User: I have a minibinder designed against the protein component of ribonuclease P from Bacillales.

Target: MQRRLRLTNRRDFQTVYRWGKSAANSQFVVYYRRNPNTERFRLGISASKKLGNAVVRNRLRRQIKEIVRLHVDQIQPQHDVIIIARKPSTAQDYWQMEKSLLHVLKRAGLLAGRR

Starting design: PSKEERMEALVAKFRGKMEDAIENLADSEEEKAKARAFVEEKVKEVEAFIEENIGKLSADELDDQAGSLLVDVHMELLAKLLGTKFAYPDDDDQ

How does the binder sit?

Reply: All structures and effects here come from computation, not experiment. The binder's third helix lies across target Y17, R18 and Y31, using V71, H74, M75 and L78. Binder D27 and E31 form salt bridges with target K50, while the backbones of binder L81 and L82 hydrogen-bond to target K50 and S48. In the binder's tail, Y88 rests against target R10 and F13, and aspartates meet target R57, R61 and K65.

User: What happens with E to R at position 31, K to T at 80 and D to G at 92?

Reply: Predicted affinity decreases, and the variant cannot be placed reliably. Binder E31 pairs with target K50 in the starting design, so arginine would plausibly turn attraction into repulsion. Glycine also removes the side chain that meets target N58.

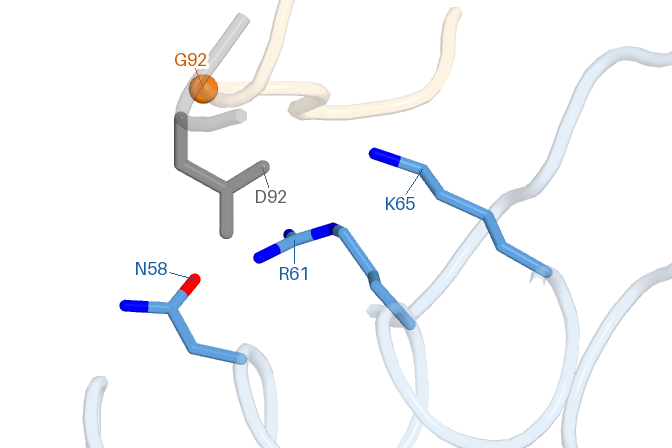
D to G at position 92 near target N58, R61 and K65, with the old side chain gray, the new orange and target residues blue. These views use one predicted model apiece and draw its polar contacts as dashes; some don't hold up in repeat predictions, and the text doesn't count them.

User: And L to P at position 25, Y to R at 88 and D to L at 92?

Reply: This variant is predicted to bind worse, with an uncertain pose. Proline may disrupt the binder's first helix, and arginine would put a positive charge beside target R10 in place of an aromatic ring.

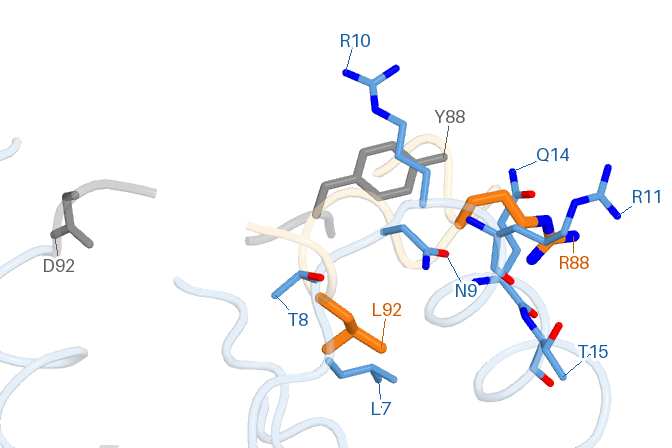
D to L at position 92 and Y to R at 88, overlaid on the earlier pose near target T8, N9 and R10.

User: What about D to T at position 27, E to Q at 31 and G to A at 83?

Reply: It is predicted to bind more weakly, and no dependable pose emerges. The acids that pair with target K50 both become neutral, a likely cost, although the alanine near that lysine could also contribute.

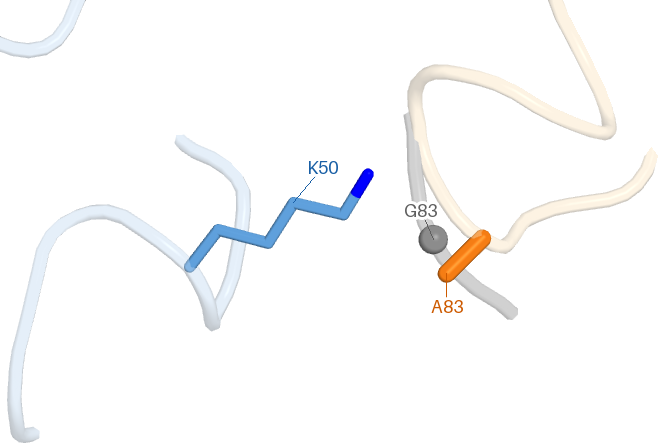
G to A at position 83, overlaid on the earlier pose beside target K50.

User: How about D to N at position 72 and P to Q at 89?

Reply: Predicted affinity increases greatly, making this the best design so far. Binder D72 has no lasting contact, whereas N72, whose amide can donate as well as accept, hydrogen-bonds to target Q14. Q89 trades proline's packing against target T8 and F13 for a light touch on I45 and S46.

Elsewhere, binder L25 settles against target I84, V71 against Y17, and D63 pairs with R18, though binder H74 loses its hydrogen bond to Y31. Either substitution could drive the gain, and both carry forward.

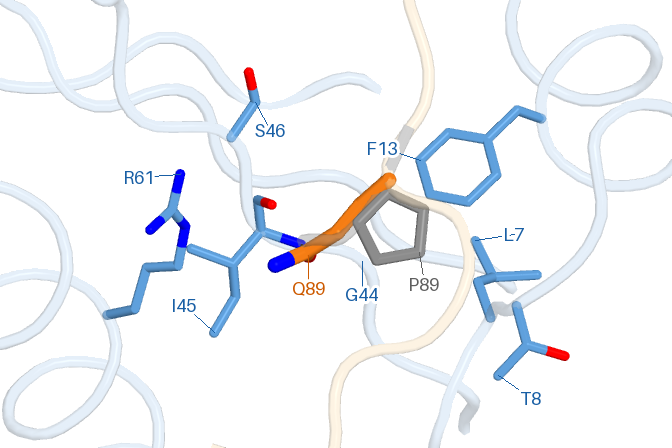
P to Q at position 89, with target T8, F13, I45 and S46.

User: What do L to F at position 78 and Y to F at 88 do?

Reply: The variant is predicted to bind much worse. Binder F88 keeps tyrosine's partners, and F78 reaches target Y31 as well as Y17. But the pose shifts, and binder V71 and A87 lose target Y17 while N72 loses Q14. The bulkier ring at 78 may push the helix out of place.

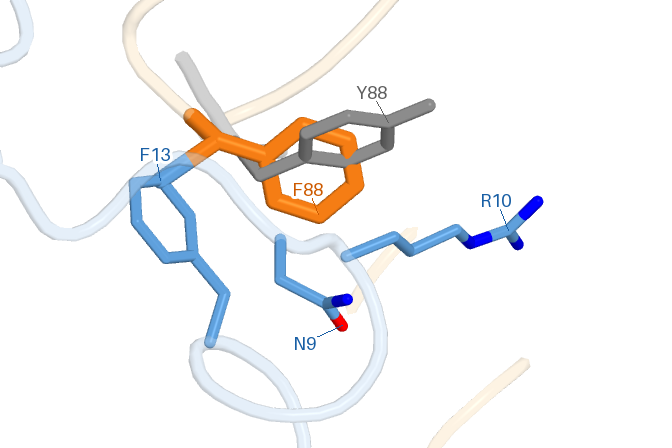
Y to F at position 88, with target N9, R10 and F13.

User: Suppose we take E to Y at position 31, L to F at 81 and L to E at 82.

Reply: Predicted affinity decreases sharply, leaving no trustworthy pose. All of these binder positions normally hold the target's S48 to K50 stretch. Losing the acid at 31, enlarging 81 or putting a charge where L82 nestles against S48 could each disturb it.

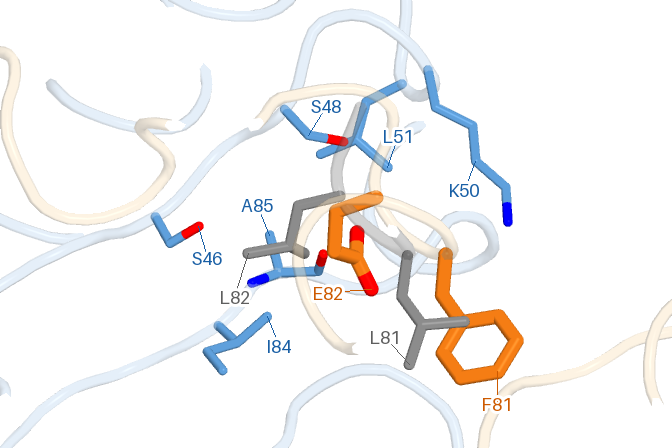
L to E at position 82 and L to F at 81, near target S48, K50 and I84.

User: And E to S at position 31, L to F at 82 and D to S at 92?

Reply: Here the binder is predicted to bind far more weakly. Neither serine holds a contact, and target K50 loses its salt bridges to binder positions 27 and 31. Binder F82 reaches target I84 and keeps its backbone bond to S48, but loses the one to K49. A loosened grip on this stretch is a likely explanation.

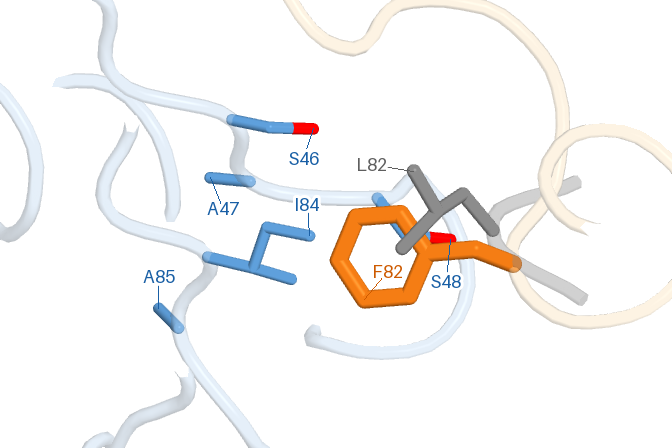
L to F at position 82, with target S46, S48 and I84.

User: What about D to E at position 63 and Q to F at 89?

Reply: Predicted affinity decreases steeply. The longer E63 only grazes target R18, losing aspartate's salt bridge, and F89 moves from target I45 and S46 to brush L7 and T8. Binder D91 gains salt bridges with target R6 and K65, but binder N72 lets go of Q14. New ion pairs do not guarantee a better interface.

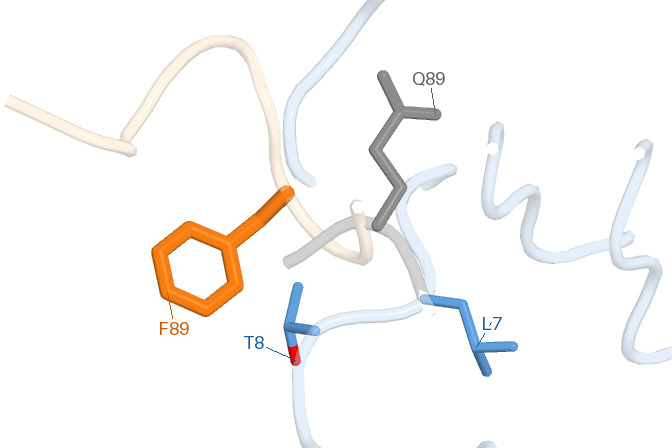
Q to F at position 89 near target L7 and T8, with the old binder overlaid on the new pose.

User: How do V to I at position 71, N to Y at 72 and A to S at 87 fare?

Reply: They give a variant predicted to bind much worse, with its placement unresolved. Binder V71 fits against target Q14, Y17 and R18, and N72 bonds to Q14, so larger side chains may crowd this patch. Binder A87 contacts Y17 through its backbone, making serine's effect hard to judge.

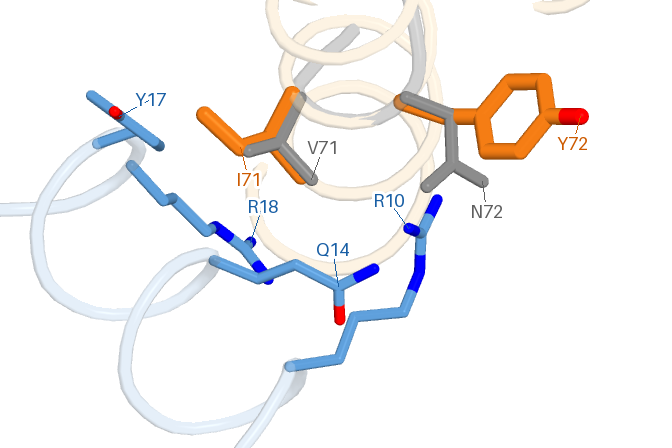
V to I at position 71 and N to Y at 72, near target Q14, Y17 and R18.

User: What happens with N to A at position 24, S to L at 68 and Y to W at 88?

Reply: The variant is predicted to bind more tightly and becomes the best design so far. Binder W88 covers target N9 as well as R10 and F13, plausibly because its ring system is broader. Binder A24 gives up contact with target V29 but keeps the backbone bond to R86. L68 skims target Q14 and R18, and binder H74 regains its hydrogen bond to Y31. The substitutions carry forward together, their separate contributions unknown.

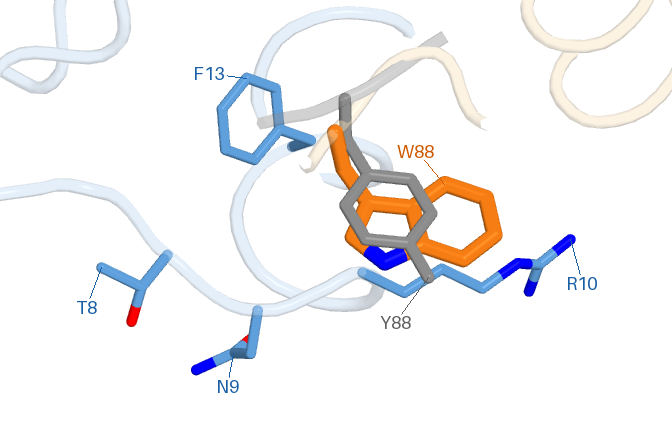
Y to W at position 88, with target N9, R10 and F13.

User: And K to A at position 44 with D to E at 63?

Reply: Predicted affinity is essentially unchanged, so neither is kept. Binder position 44 makes no lasting contact either way. E63 loses aspartate's salt bridge and backbone bond to target R18, apparently at little cost. That points toward F89 in the earlier pairing with E63, although the surrounding design differs.

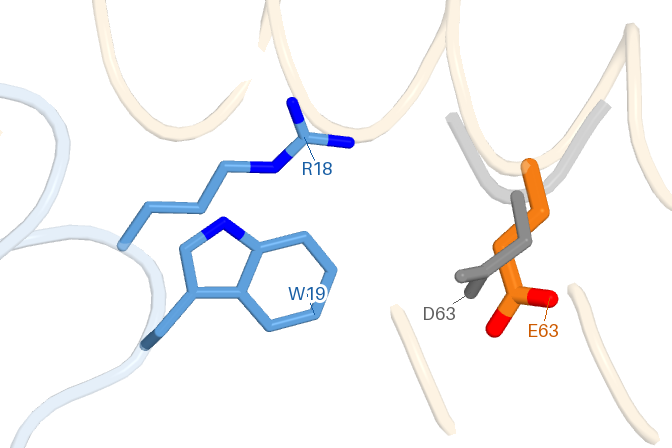
D to E at position 63, with target R18 and W19.

User: What about W to N at position 88 and D to F at 91?

Reply: This one is predicted to bind worse. The small, polar N88 loses tryptophan's hold on target N9, R10 and F13. Binder F91 leaves target R61 for F13, L43, G44 and I45, but that new packing seemingly cannot replace the lost ring.

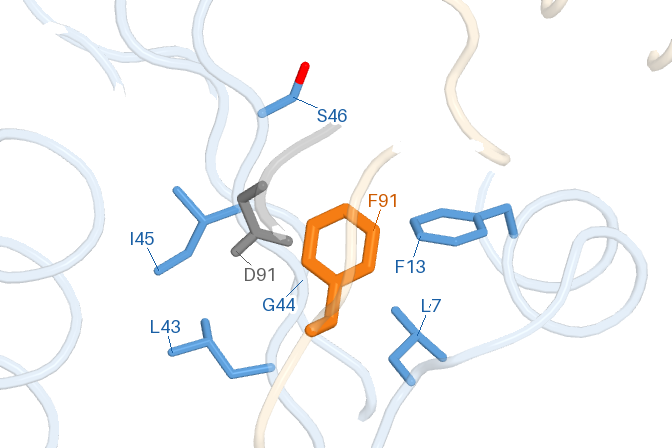
D to F at position 91 near target F13, L43 and I45, with the old binder overlaid on the new pose.

User: How about N to E at position 72, L to W at 82 and W to Y at 88?

Reply: Predicted affinity decreases substantially. Binder E72 still bonds to target Q14 and now forms a salt bridge with R10. However, W82 loses the backbone bond to target K49, and Y88 retains only slight contact with F13. Those losses look the likelier causes.

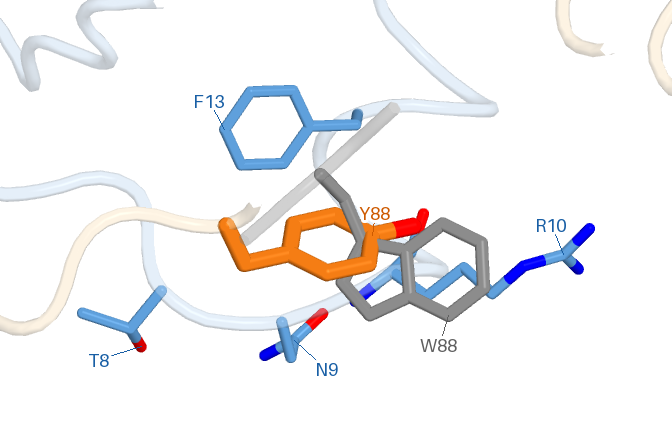
W to Y at position 88, with target N9, R10 and F13.

User: And K to R at position 13, A to L at 24 and L to W at 82?

Reply: The result is predicted to bind far more weakly. Binder position 13 stays positive beside target R18, and L24 adds packing around target V29 and R86. W82 reaches target K50 but again loses the K49 backbone bond, suggesting that bulk distorts this fit. Binder W88 also slips off target N9 and R10, and H74 loses its bond to Y31.

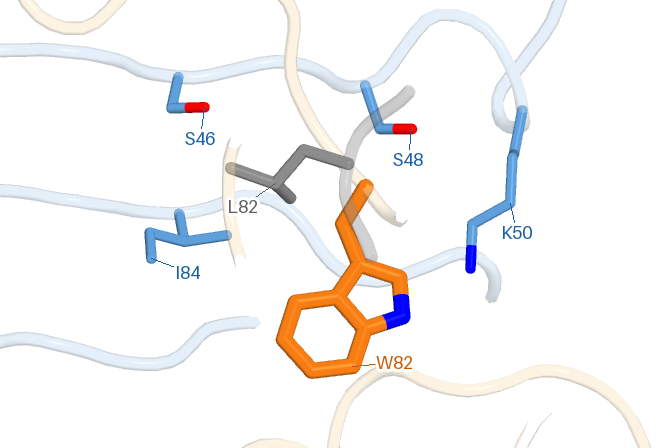
L to W at position 82, with target S48, K50 and I84.

User: What do N to L at position 72, L to S at 82 and D to M at 90 do?

Reply: Predicted affinity decreases heavily, and the pose is in doubt. Leucine cannot make binder N72's hydrogen bonds to target R10 and Q14, serine offers less surface to target S48, and methionine removes a negative charge near target R61. Any of these could matter.

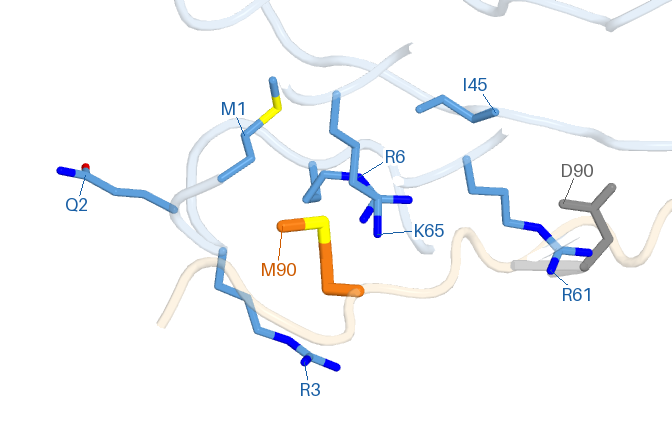
D to M at position 90, overlaid on the earlier pose near target R6, I45 and R61.

User: What about P to M at position 1 and E to Q at 23?

Reply: The variant is predicted to bind about equally well and is not kept. The binder's first residue has no stable contact, and position 23 only brushes target R86, charged or not.

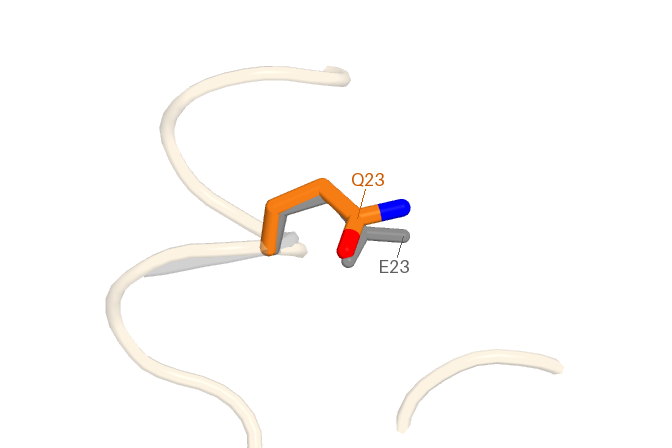
E to Q at position 23, with no target residue near enough to draw.

User: And L to E at position 25 with D to E at 93?

Reply: It is predicted to bind much worse, without a reliable pose. Binder L25 leans on target I84 while its backbone bonds to K50, and a charge would suit that hydrophobic contact poorly. Binder D93 only grazes target R3, making its conservative substitution the less likely cause.

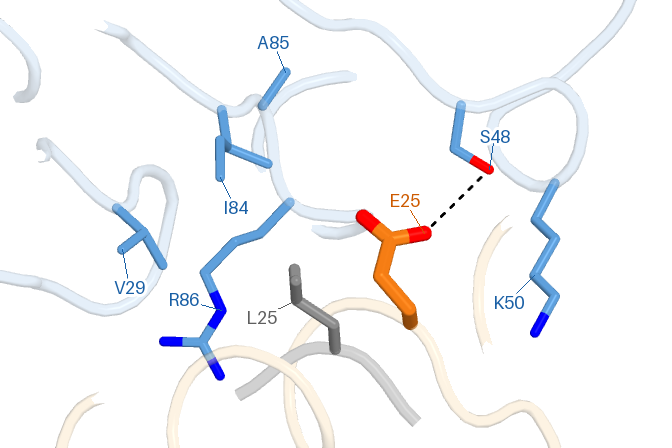
L to E at position 25, with target V29, K50 and I84.

User: How about E to D at position 40 and D to E at 63?

Reply: Predicted affinity holds about steady, so the best design so far stands. Binder position 40 makes no sustained contact. E63 again loosens from target R18, while neighboring binder D64 picks up a salt bridge with it.

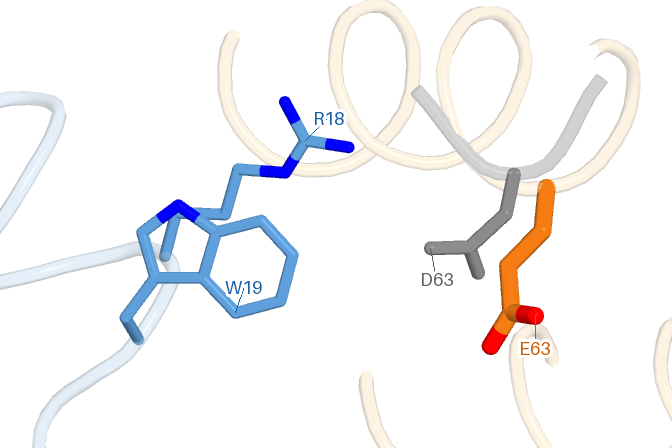
D to E at position 63, beside target R18 and W19.

User: Which design is best overall?

Reply: The one carrying N to A at position 24, S to L at 68, D to N at 72, Y to W at 88 and P to Q at 89. It is predicted to bind far more tightly than the start, with a confidently modelled interface.

Final design: PSKEERMEALVAKFRGKMEDAIEALADSEEEKAKARAFVEEKVKEVEAFIEENIGKLSADELDDQAGLLLVNVHMELLAKLLGTKFAWQDDDDQ

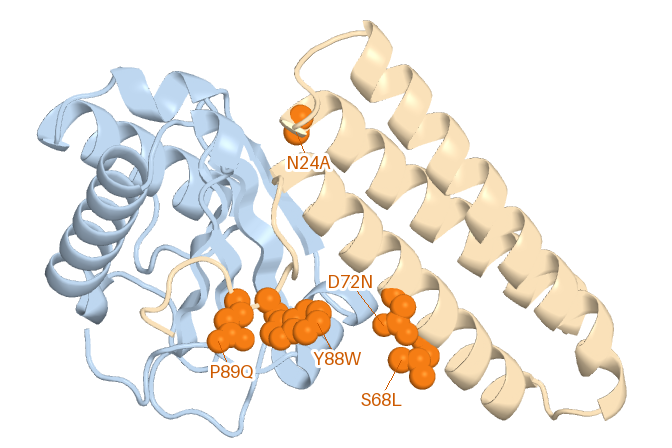
The final complex, with the target pale blue, the binder pale orange and side chains that differ from the start as orange spheres.

User: What does this target want from a binder?

Reply: The predictions favor a helix with modestly sized hydrophobic residues, V71, M75 and L78, against target Y17. Beside them, binder N72 hydrogen-bonds to target R10 and Q14, and H74 to Y31. They also favor acids at binder positions 27 and 31 for target K50, leucine at 25 against target I84, and leucine at 82 with backbone bonds to target S48 and K49. A broad aromatic at 88, tryptophan here, suits target N9, R10 and F13.

Binder positions 1, 23, 40, 44 and 63 tolerate the substitutions tried. Since every variant combines substitutions, the cautions are inferences: avoid removing the acids near target K50, crowding the helix over target Y17, putting proline or an acid at 25, making 88 small or positive, or replacing L82 with something bulky or polar.